Designing a minibinder against a Bacillus cereus group-specific protein

The target is a group-specific protein from the Bacillus cereus group, or possibly one domain of it.

Target sequence: MIFTITKKFILAKVEEKQKCNMYTLLDTENHNKSVIFGLKTDEVFETLKVVEIDMDMRIQNERLTLQNGEKVYKDTATMFVKSIRKVKE

The site lies mostly on strands. It includes a hydrophobic patch (M22, V35, F37) with charged neighbours (K13, E15, K33), a loop from K17 to C20, and a region between Q60 and T78. The binder has 63 residues and three helices.

Starting design: NLLSKKQKKEIRDYAIDAAMDYPGSGFVTERTDRIVLLIDDDKNDEEIIRLANELRSIVRQLQ

All structures and outcomes here are computed, and none has been measured. Each trial mutates the incumbent, the best design so far. Mutations always name binder residues.

1. I16M changes a side chain resting on target K17, M22 and F37, and I58A shortens one against target L64. Is binding impaired by the pair? Prediction: Yes, impaired, so the starting design stays. M16 keeps the same partners, while A58 hardly reaches L64. Thinner packing there or methionine's flexibility could be responsible.

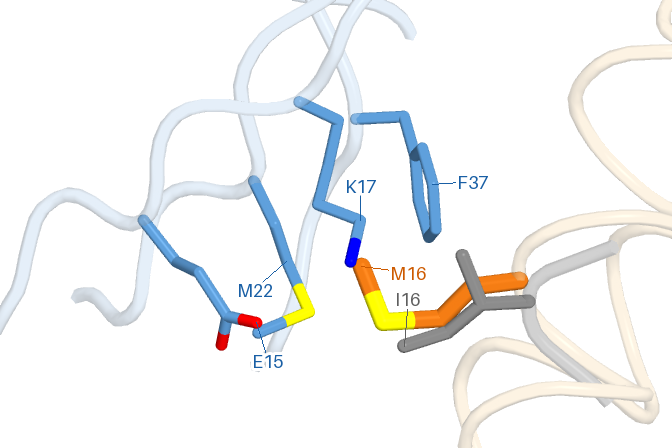
I16M is shown with the old side chain gray, the new one orange, and target E15, K17, M22 and F37 blue. Each close-up shows one of several predicted models, with close polar atoms joined by dashes; only those that persist from model to model count as bonds in the text.

2. Binder M20 lies against target K17 and C20. Binder E30 forms a salt bridge with target K74, touches T76 and hydrogen-bonds to the A77 backbone. Do M20E and E30N together help or harm binding? Prediction: They help, and both are kept. E20 hydrogen-bonds to the backbone of target Q18, K19 and C20, and binder D21 pairs with K19. N30 retains only the A77 bond. A carboxylate suits a loop's backbone NH groups, which may explain the gain, though neither mutation is tested alone.

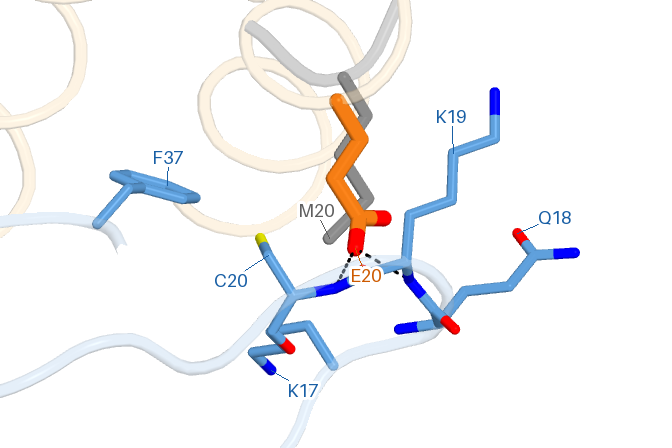
M20E is shown beside target K17, Q18, K19 and C20.

3. The backbone of binder G24 hydrogen-bonds to target Q60, and binder T32 sits on target F37. Is the G24T, T32D variant a poorer binder than the incumbent? Prediction: Yes, far poorer, and it is dropped. No reliable bound arrangement emerges. Threonine may strain the binder's loop, or aspartate may be costly to bury against an aromatic ring.

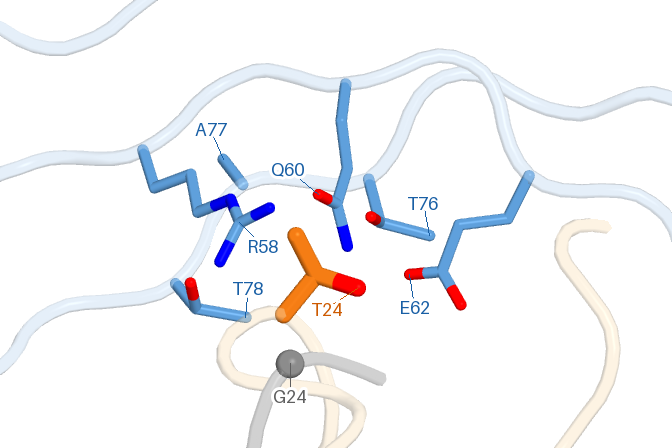
G24T, laid onto the earlier design's pose, is shown near target Q60, E62 and T78.

4. Binder G26, in helix 2, makes a backbone hydrogen bond to target E62. Imagine a version differing only by G26P: how would its affinity compare? Prediction: Much lower, so glycine stays. The binder cannot be placed with confidence. Proline lacks a backbone NH and adds bulk, so it probably disrupts the close approach to E62.

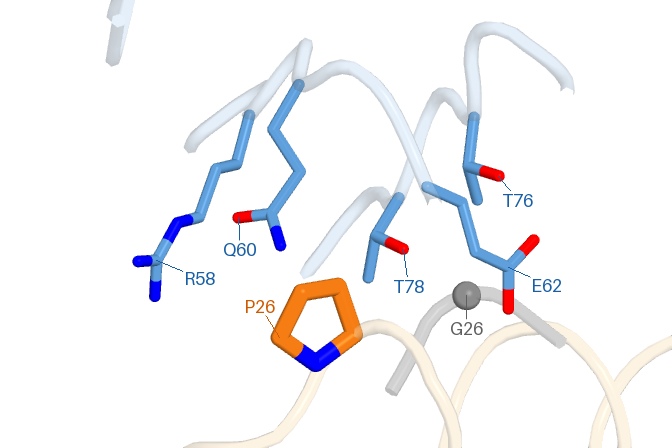
G26P is shown near target Q60, E62 and T76.

5. Binder E20 bonds to the target's Q18 to C20 backbone, and binder L37 leans on target K33 and V35. Is the E20Y, L37F variant the better binder? Prediction: No, far worse, and neither mutation is kept. Its position on the target is uncertain. Losing the carboxylate's bonds or crowding the interface with rings are both plausible causes.

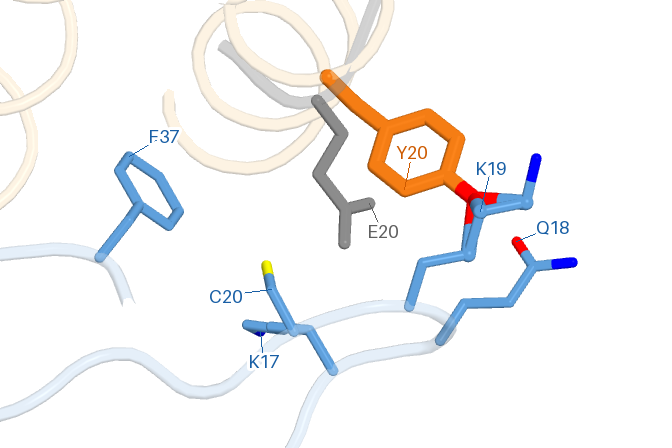
E20Y is shown beside target K17, Q18, K19 and C20.

6. Binder F27, in helix 2, nestles among target E62, L64 and K74. Is F27Y likely to hurt the interaction? Prediction: No, it probably stays about the same, and the incumbent remains. Y27 keeps those partners and adds hydrogen bonds, including to the E62 and K74 backbones. These may only repay the cost of taking the hydroxyl out of water.

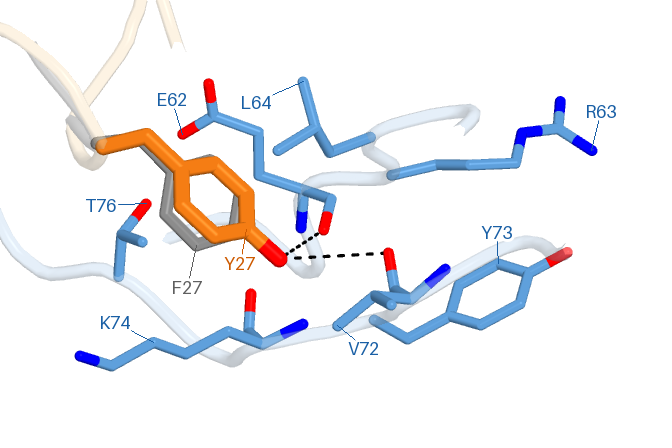
F27Y is shown among target E62, L64 and K74.

7. In helix 2, binder D33 touches target V35 and F37, and binder V36 touches target M22 and V35. Is binding impaired by D33V with V36I? Prediction: Not at all; it is enhanced, and both are carried forward. V33 keeps the same neighbours, while I36 also reaches F37. Removing a charge from this hydrophobic patch and filling it more closely could each contribute.

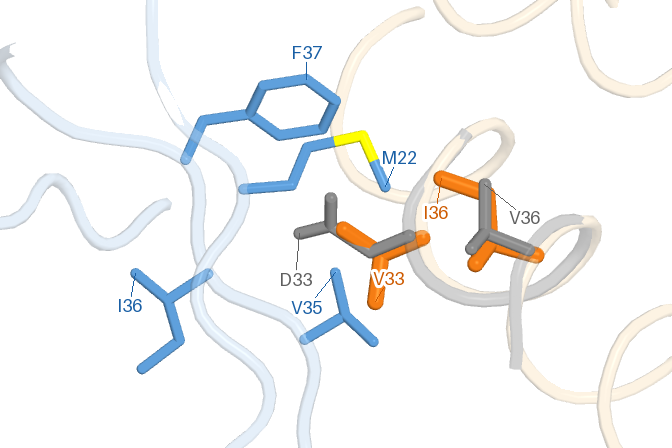
V36I and D33V are shown against target M22, V35 and F37.

8. Binder A19, in helix 1, meets target F37, and binder Q61, in helix 3, meets target L66. Do A19L and Q61A help or harm binding? Prediction: They harm it and are discarded. L19 still touches F37 and A61 contacts target L64, but binder N30 loses its bond to target A77. The larger leucine may nudge the binder out of place, although the two effects cannot be separated.

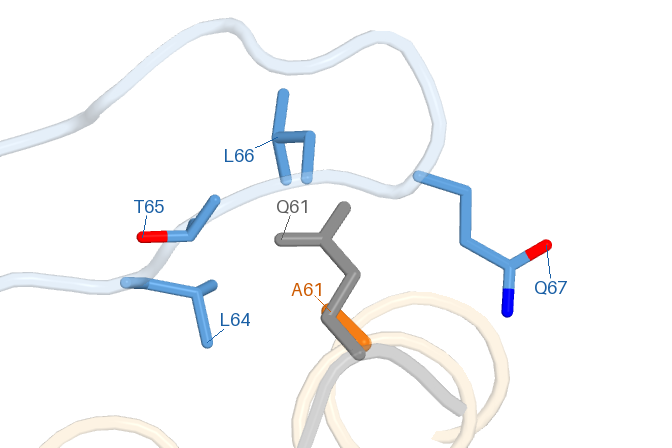
Q61A is shown beside target L64, T65, L66 and Q67.

9. Binder L37 rests on target K33 and V35. Is the L37N variant a poorer binder than the incumbent? Prediction: Yes, poorer, so leucine stays. N37 only grazes those residues, binder V33 and I36 lose target F37, and the bond to target A77 disappears. Leucine's nonpolar bulk seems to help seat helix 2.

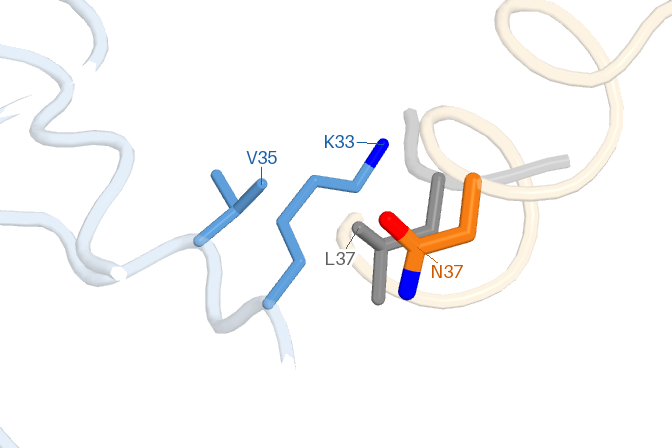
L37N is shown next to target K33 and V35.

10. Binder R12 forms a salt bridge with target E15, close to the like charges of K13 and K17. Binder I36 covers target M22, V35 and F37. How would affinity compare with R12H and I36L in place? Prediction: Much lower, and the incumbent stands. H12 makes no lasting contact, L36 touches only M22, and target K33 switches its salt bridge from binder D41 to D40. The lost E15 pairing and the reduced patch coverage may both matter.

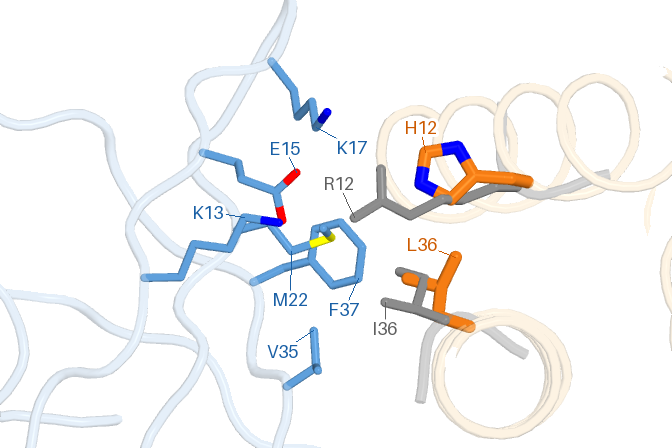
I36L and R12H are shown with target E15, M22, V35 and F37.

11. Binder Q61 touches target L66. Is the Q61Y variant the better binder? Prediction: No, comparable, so glutamine stays. Y61 spreads across target L64, L66 and Q67, which suggests that extra contact at this end of helix 3 adds little.

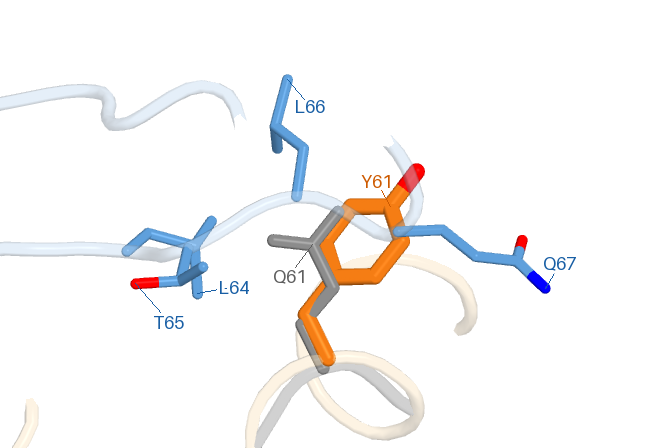
Q61Y is shown beside target L64, L66 and Q67.

12. Binder I16, in helix 1, fits against target K17, M22 and F37. Is I16E likely to hurt the interaction? Prediction: Yes, severely, and it is rejected. E16 gains a salt bridge with K17 but leaves F37, and binder E20 loses its bond to target C20. The new ion pair apparently cannot offset placing a charge at the hydrophobic patch.

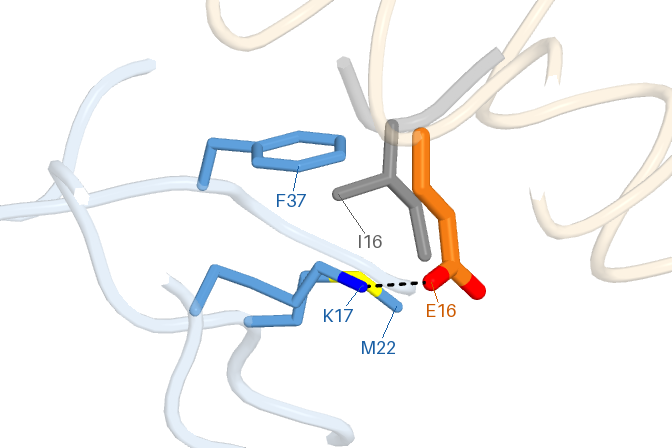
I16E is shown among target K17, M22 and F37.

13. Binder I16 and T32 both contact target F37, with I16 also on target K17 and M22. Is binding impaired by I16L with T32I? Prediction: Yes, greatly, and neither is kept. No dependable model of the complex results. Leucine preserves hydrophobicity and isoleucine adds it, so shape may be the problem at either position.

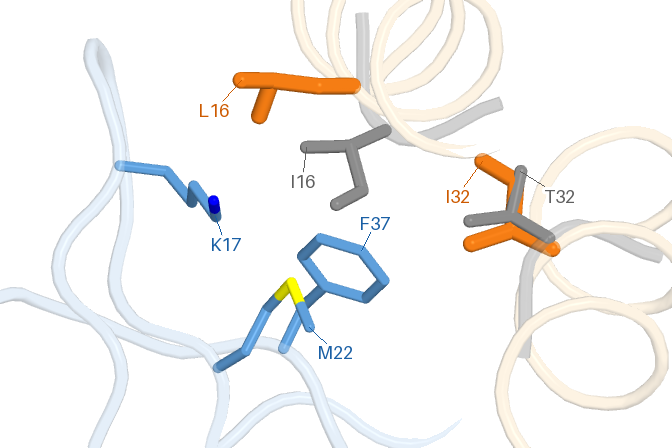
I16L and T32I, laid onto the earlier design's pose, are shown with target K17, M22 and F37.

14. Binder K43 sits in a loop and has no stable contact with the target. Does K43I help or harm binding? Prediction: It helps, and it joins the incumbent. I43 has no stable contact either. Elsewhere, binder F27 gains target T76 and binder Q61 bonds to the target T65 backbone, while other contacts lapse, including binder I36 with target F37. The contacts do not clearly explain the gain.

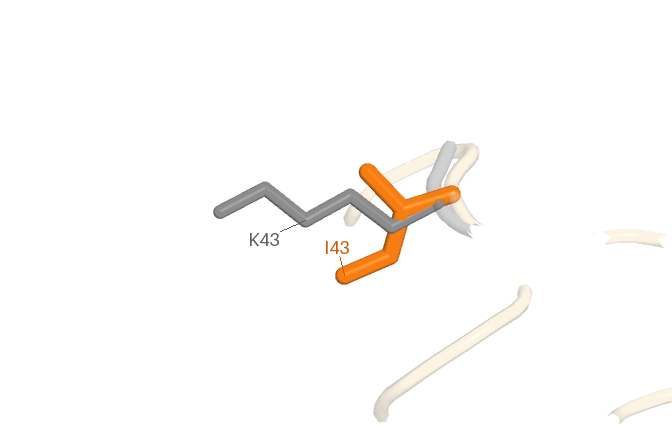
K43I is shown with no target residue close enough to be drawn.

15. Binder F27 now touches target T76 as well as E62, L64 and K74. On this background, is the F27Y variant a poorer binder than the incumbent? Prediction: Yes, poorer, so phenylalanine stays. Y27 makes the same hydrogen bonds as in trial 6 but misses T76. Binder T29 loses target T78, and binder Q61 loses its bond to target T65. The hydroxyl again seems to bring no net benefit, and here it may disturb the fit.

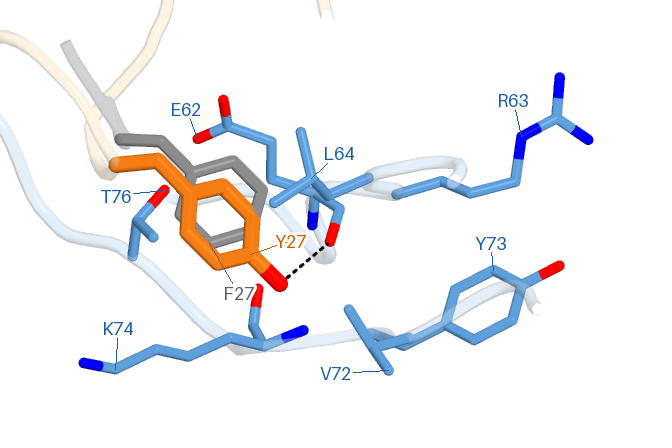
F27Y is shown among target E62, L64, K74 and T76.

16. Binder T29, in helix 2, lies against target T78. Imagine a version differing only by T29I: how would its affinity compare? Prediction: Higher, and the mutation is kept. I29 still meets T78, although binder S25 loses a hydrogen bond to target E62. The larger nonpolar side chain may cover T78 more fully.

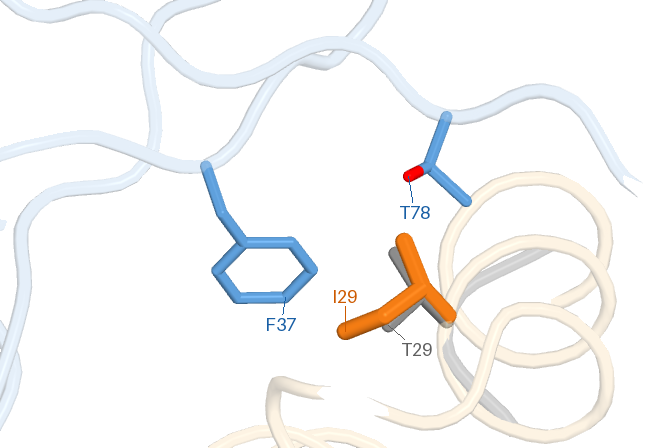
T29I is shown near target F37 and T78.

17. Binder S25, in the loop before helix 2, only brushes target Q60 and E62. Is the S25Y variant the better binder? Prediction: No, comparable, and serine stays. Y25 makes equally scant contact, though the binder F27 backbone gains a bond to E62. The ring probably finds little surface to cover.

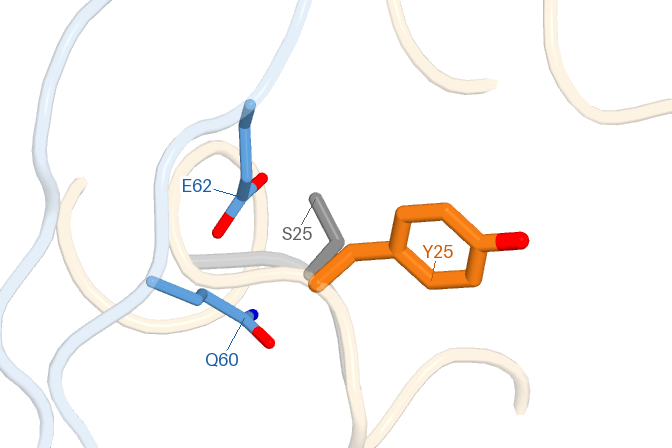
S25Y is shown near target Q60 and E62.

The best design overall comes from trial 16 and carries M20E, T29I, E30N, D33V, V36I and K43I. It is predicted to bind far better than the starting design, with a confidently modelled interface.

Final design: NLLSKKQKKEIRDYAIDAAEDYPGSGFVINRTVRIILLIDDDINDEEIIRLANELRSIVRQLQ

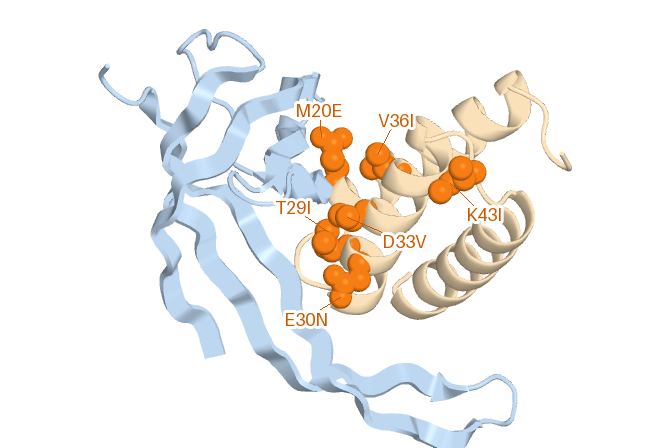
The whole final complex shows the target in pale blue, the binder in pale orange, and side chains that differ from the start as orange spheres.

The predictions favor closely fitting, mostly nonpolar side chains over target M22, V35 and F37: binder I16, A19, T32, V33, I36 and L37. Beside them, they favor binder F27 against target L64 and K74, and binder I29 on target T78. The preferred polar anchors are binder E20 at the target's Q18 to C20 backbone, binder N30 at target A77, binder R12 at target E15, and binder G24 and G26 at target Q60 and E62. Several of these preferences rest on paired mutations, and the benefit of binder I43 is unexplained.

The predictions argue against charge at binder position 16, proline at 26 and asparagine at 37, and suggest caution even with conservative swaps over the hydrophobic patch. Tyrosine at 25, 27 or 61 brings no predicted gain, even where it adds contacts.